# Reshaping a minibinder against a Thermoprotei NUDIX hydrolase

The covered surface of this NUDIX hydrolase spans several strands, neighbouring loops, the N-terminus and part of a helix. A 92-residue minibinder meets it with its second and third helices. Every structure and binding effect described here is a computational prediction, not a measurement.

Target: MPIRVGVGAVVIHNGNVLLVKRRNPPSANMWSIPGGHVEPGESIMETAVRELLEETGVVGKPLGVIDITDLFVKNRKGDLAVRYIIIDVLVEPVKIDLKPGGDALDAVFIPLDRVLEMDLTPSTRRFFEKMLSRGSCSIEPSEVYIVEELF

Starting binder: GSVAEIAAIEEEMIAQSEAAVAKYDAIAADGSATPEDYDDAVDEIVDIYLDGHADMEAVNDGDYTEEEVDDIAGAVLLEYLKPFEDYILDRY

Predicted starting complex, target first:
């Protein structure tokens, strides 16, 4: 059974969160957190920064992990086939000039207290529902260590 | 031996998966694809993998480790899930 890793880049700036509008079906025209899957030789922190830049033009500094989703994809009989680990990384913006690109039709900063008014992908809606249910603007990322082992 | 049998099963999984992707590409191209069509595509590709993986395990007589059989079958699954990966990640 294969395991795959996806990474989201969460950018919050002056109480506004960065969203991208999906280009491709079936989620076309829905809004989500910028992100994608990890490439060979790339850390999760590097993935967050790369996808953020490609999709929005925002240059950012990764701060750490704020959420992990462990997704088990099953057939109709309940047999497990593939597992995705989706890691959301908090990213501090350094340059915020929006230039939507890649799989993103558009990019926008939306006030956090209005984010659930957007037509969000289901996974993005669950993320913000969870974050906002904690009743806090405070987000405390967990530190990530990058270790390169030879032999 | 089981090396040749596992290779034949892998080839069959690839052919079945290519047919499944082509069917759903045709639906997507005419703009009529629904979330259910994508669910059906993912379910079909997953079933091809599960059936092929089980067949590989049944014929393997020690030529491969369990991990090696998992890797062979899993590589086919991952290759043919690529067109649907954004759907999977955005939906869940």

Each round makes substitutions in the incumbent, the best binder so far, and is judged against it.

## Round 1: Val42Asp + Tyr92Glu

Q: Binder Val42, in helix 2, has no steady target contact. The terminal Tyr92 packs against target Leu71, and its backbone hydrogen-bonds to target Arg126. What happens when both become acidic?

A: The variant is a poorer predicted binder and has no reliable pose. Losing the ring against Leu71 may matter, but either substitution could be responsible.

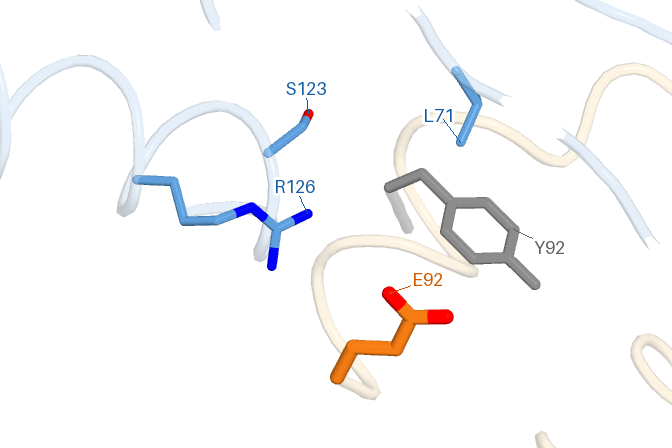
Tyr92Glu laid onto the earlier design's pose near target Leu71, Ser123 and Arg126, with the old side chain gray, the new one orange and target residues blue. In every panel, a dashed line is a polar contact in that particular model; only those that persist from model to model count as bonds in the text.

## Round 2: Asp70Glu

Q: Asp70, in binder helix 3, grazes target Met1. What does an extra methylene do?

A: Predicted binding is essentially unchanged. Glu70 reaches far enough to lie against Met1 and hydrogen-bond to its backbone, but a flexible chain end may offer little reward.

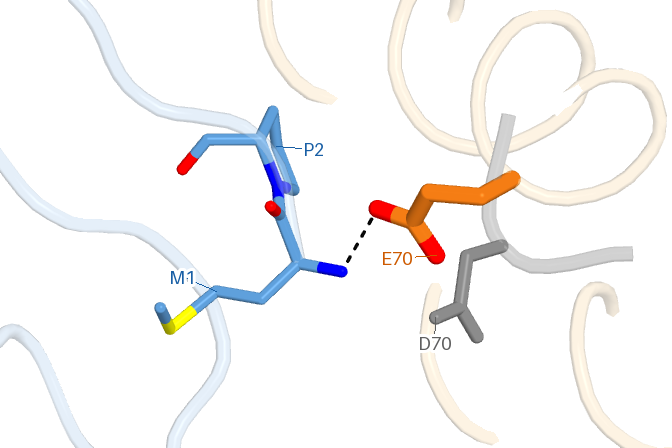
Asp70Glu beside target Met1 and Pro2.

## Round 3: Asp70Ala + Asp90Glu

Q: Binder Asp70 only brushes target Met1, while Asp90, late in helix 3, rests on target Thr121 and shares a backbone hydrogen bond with Ser123. How do shortening one and lengthening the other play out?

A: A weaker binder is expected, and its placement is uncertain. Glu90 might crowd its site, though Ala70 cannot be cleared.

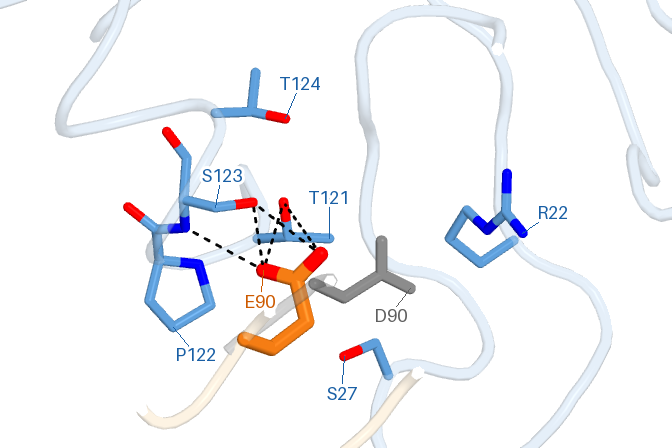
Asp90Glu among target Arg22, Ser27 and Thr121 to Thr124.

## Round 4: Tyr49Trp + Tyr87Phe

Q: Binder Tyr49, in helix 2, touches target Ala81 and hydrogen-bonds to the Met1 backbone. Tyr87, in helix 3, lies on target Pro26. Are these aromatics interchangeable with others?

A: The variant is predicted to bind more weakly, with no dependable pose. Both hydroxyls disappear and tryptophan adds bulk, so the cause remains open.

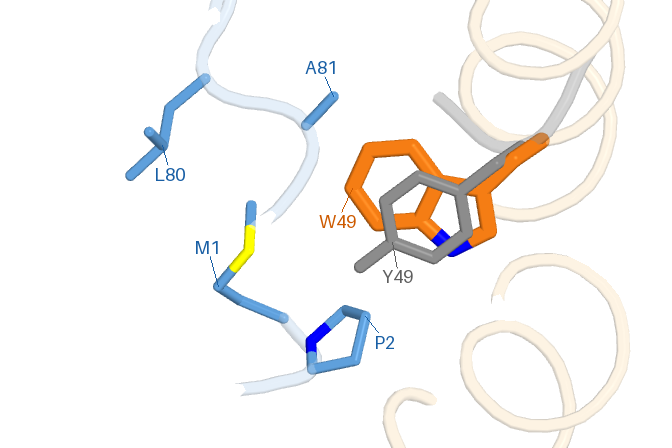
Tyr49Trp near target Met1, Pro2, Leu80 and Ala81.

## Round 5: Gly74Leu

Q: Gly74, in binder helix 3, makes glancing contact with target Pro2. What follows from giving it a side chain?

A: This is a far poorer predicted binder. No convincing complex emerges, perhaps because glycine allows a close approach to Pro2 that leucine obstructs.

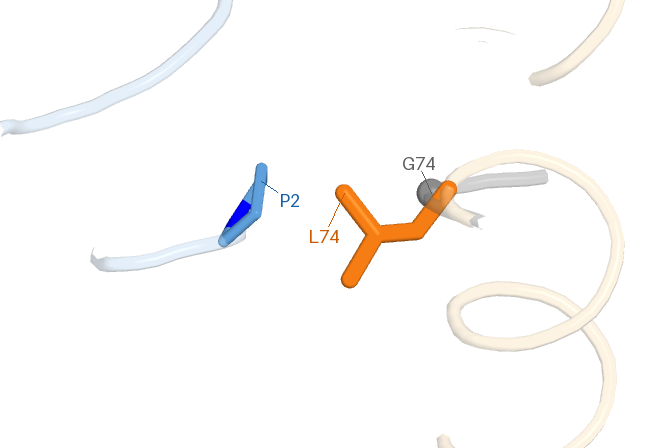
Gly74Leu beside target Pro2.

## Round 6: Leu50Ile + Glu85Tyr

Q: Binder Leu50, in helix 2, leans on target Asn75. Glu85, in helix 3, forms a salt bridge with target Arg4 and touches Tyr84. How does this pair fare?

A: Expect a much weaker binder, without a trustworthy pose. Tyrosine cannot keep the salt bridge, a plausible cause, but isoleucine's different branching may also contribute.

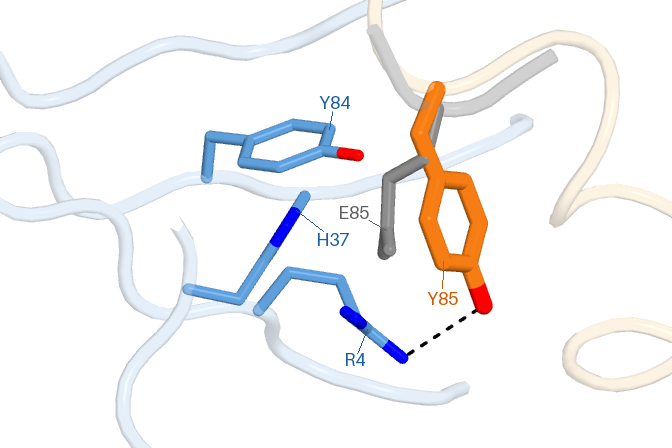
Glu85Tyr near target Arg4, His37 and Tyr84.

## Round 7: Leu77Met

Q: Leu77, in binder helix 3, sits against target Pro2. Does a more flexible hydrophobic chain make a difference?

A: Predicted binding stays about level. Met77 touches both Pro2 and Ala81. Binder Asp70 gains a hydrogen bond to the target's Met1 backbone and Asp90 a salt bridge to Arg22, while binder Val46 loses target Asn75. Either hydrophobic residue seems to serve.

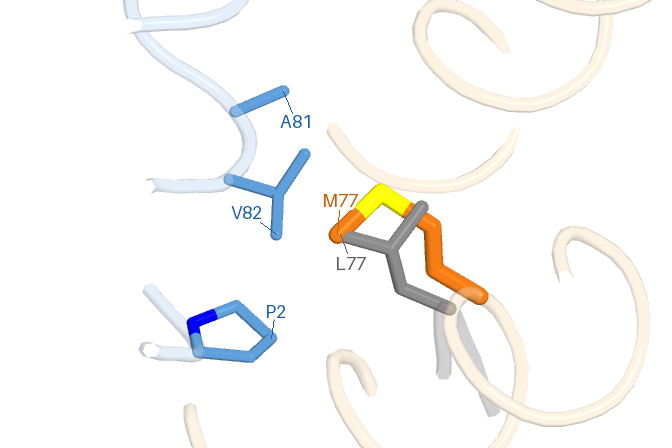
Leu77Met near target Pro2, Ala81 and Val82.

## Round 8: Val42Ala + Asp86Glu

Q: Binder Val42 has no lasting target contact, and Asp86, in helix 3, lies near the like charge of target Asp103. What comes of trimming the first and extending the second?

A: The design is predicted to bind far more weakly, and its pose is unresolved. Glutamate might worsen the repulsion, or Val42 might support the binder's fold. Both Val42 variants carry a second substitution, so neither settles this.

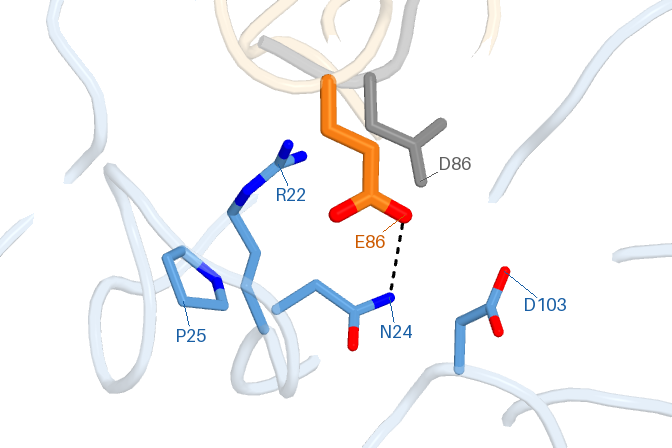
Asp86Glu near target Arg22, Asn24, Pro25 and Asp103.

## Round 9: Lys82Ala

Q: Lys82, in binder helix 3, makes no consistent contact with the target. What does alanine do here?

A: It gives a better predicted binder, which becomes the incumbent. Ala82 also lacks steady contacts, though binder Asp90 gains a salt bridge with target Arg22. That bridge brought no net gain in round 7, so helix stabilization or removal of a positive charge may be the better explanation.

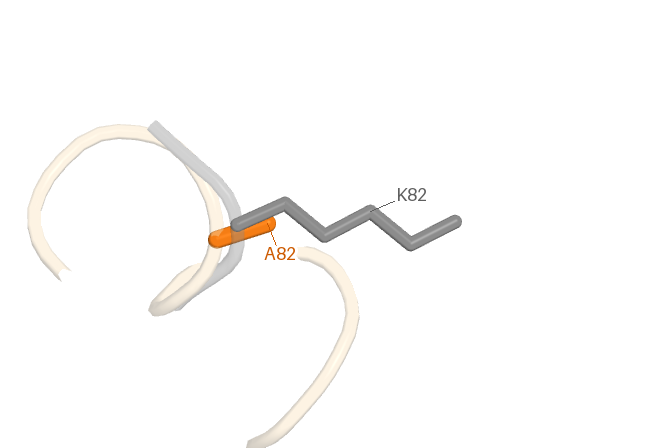
Lys82Ala, with no target residue close enough to draw.

## Round 10: Val46Leu

Q: Val46, in binder helix 2, nestles against target Asn75 and Ala81. What is the effect of one more carbon?

A: The variant is expected to be a much stronger binder and takes over as incumbent. Leu46 keeps both contacts, and neighbouring Leu50 gains target Asp79 and Ala81, while binder Leu77 loses Ala81. Leucine probably fills this patch more snugly, and it also suits helices better than valine.

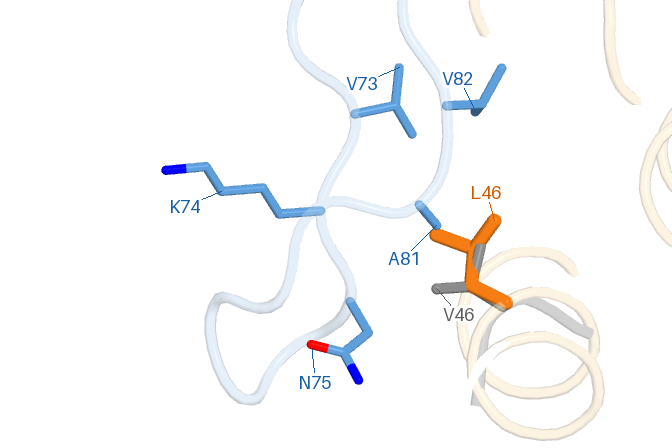
Val46Leu beside target Val73, Lys74, Asn75, Ala81 and Val82.

## Round 11: Met56Gln

Q: Met56, in binder helix 2, has no steady target partner. Does a polar replacement matter?

A: The predicted affinity hardly moves. Gln56 finds no partner either, consistent with a position outside the interface.

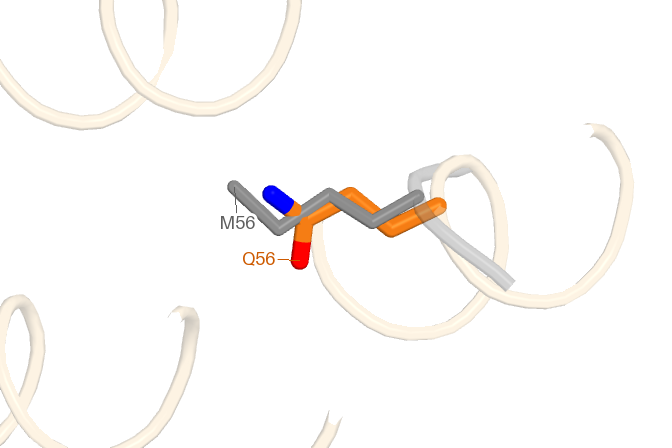
Met56Gln, with no target residue within drawing range.

## Round 12: Pro35Asp

Q: Pro35, early in binder helix 2, sits clear of the target. What does aspartate bring?

A: The result is a comparable predicted binder, so the incumbent stays. Asp35 remains out of contact, although binder Arg91 now touches target Pro122 and Tyr92 gains a backbone hydrogen bond with target Ser123.

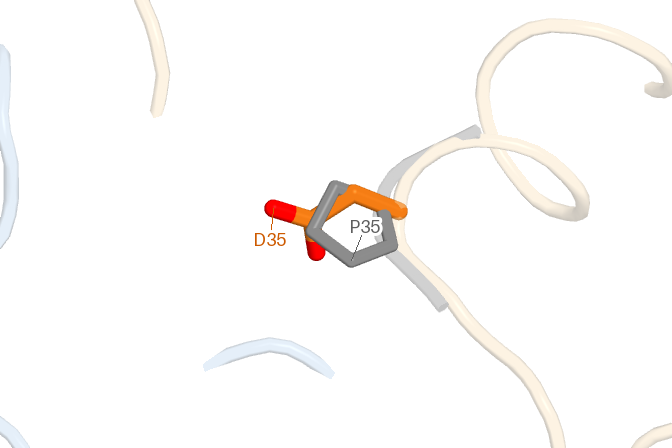
Pro35Asp, with no target residue near enough to show.

## Round 13: Asp25Asn

Q: Asp25, in binder helix 1, lies away from the target. What if it loses its charge?

A: Binding is predicted to be much the same. Asn25 is also out of reach, so this charge appears dispensable.

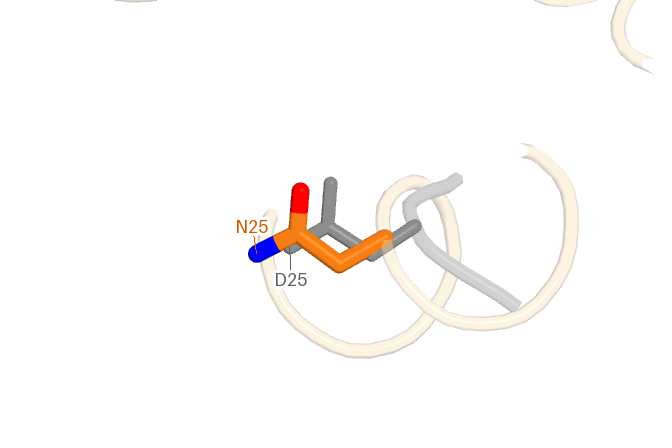
Asp25Asn, with no target residue close enough to appear.

## Round 14: Asp25Asn + Asp47Asn

Q: Unlike the remote Asp25, binder Asp47 in helix 2 hydrogen-bonds to target Asn75. What happens when both become amides?

A: Neither a stronger nor a weaker binder is expected, and the incumbent stands. Asn47 keeps the hydrogen bond, which apparently needs no charge, while binder Leu50 loses touch with target Asp79.

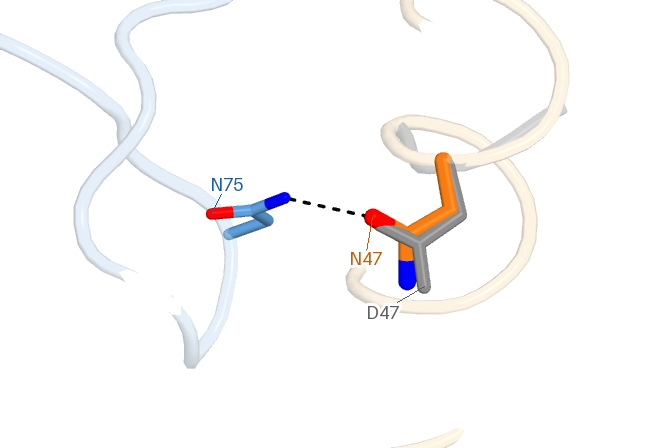
Asp47Asn beside target Asn75.

## Round 15: Tyr24Phe + Pro35Asp

Q: Neither Tyr24, in binder helix 1, nor Pro35 holds a target contact. How do they fare when replaced together?

A: The design is predicted to bind more tightly and becomes the incumbent. Both positions stay off the target, but binder Arg91 gains hydrogen bonds to target Ser27 and the Pro26 backbone, and touches Pro122. Since Pro35Asp alone was neutral, Phe24 or the combination is implicated. The contacts do not explain how the effect travels.

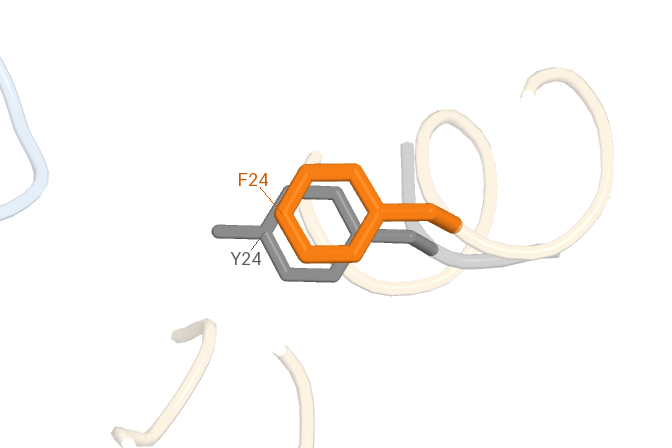
Tyr24Phe, with no target residue close enough to draw.

## The resulting design

The overall best carries Tyr24Phe + Pro35Asp + Val46Leu + Lys82Ala. It is a far better predicted binder than the start, with a confidently modelled interface.

Final binder: GSVAEIAAIEEEMIAQSEAAVAKFDAIAADGSATDEDYDDAVDEILDIYLDGHADMEAVNDGDYTEEEVDDIAGAVLLEYLAPFEDYILDRY

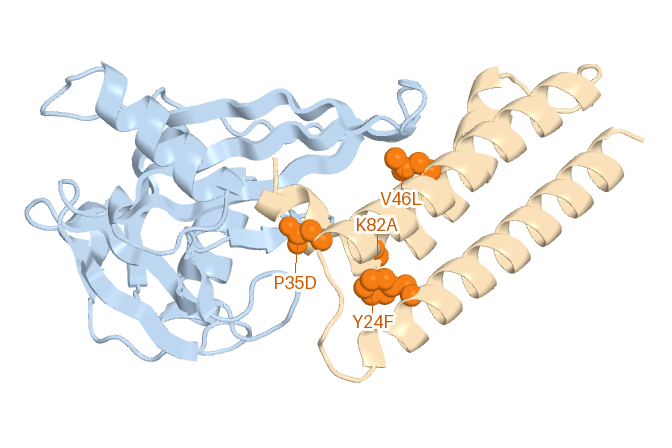
The whole final complex, with the target pale blue, the binder pale orange and side chains that differ from the start as orange spheres.

## What this target wants

Along binder helix 2, the predictions favor hydrophobic packing around target Asn75 and Ala81, above all from leucine at 46, alongside Tyr49 and Leu50. Position 47 hydrogen-bonds to Asn75 as either acid or amide. Binder Asp40 and Asp43, both untested, pair with target Arg76.

Along helix 3, the favored design presents Gly74 and hydrophobic residues at 77 and 78 to target Pro2. Its acids meet arginines: Glu85 pairs with target Arg4, and Asp86 and Asp90 with Arg22. Binder Tyr38 and Tyr87 cover target Pro26, Ile88 and Leu89 rest on target Tyr84, and Tyr92 lies across target Thr69, Leu71 and Ile86. Away from the interface, the predictions favor Ala82, and Phe24 together with Asp35.

The clearest thing to avoid is bulk like leucine's at binder position 74. The substitutions that lowered predicted binding at 42, 49, 50, 70, 85, 86, 87, 90 and 92 also call for caution, though they came in pairs and none is individually to blame on this evidence.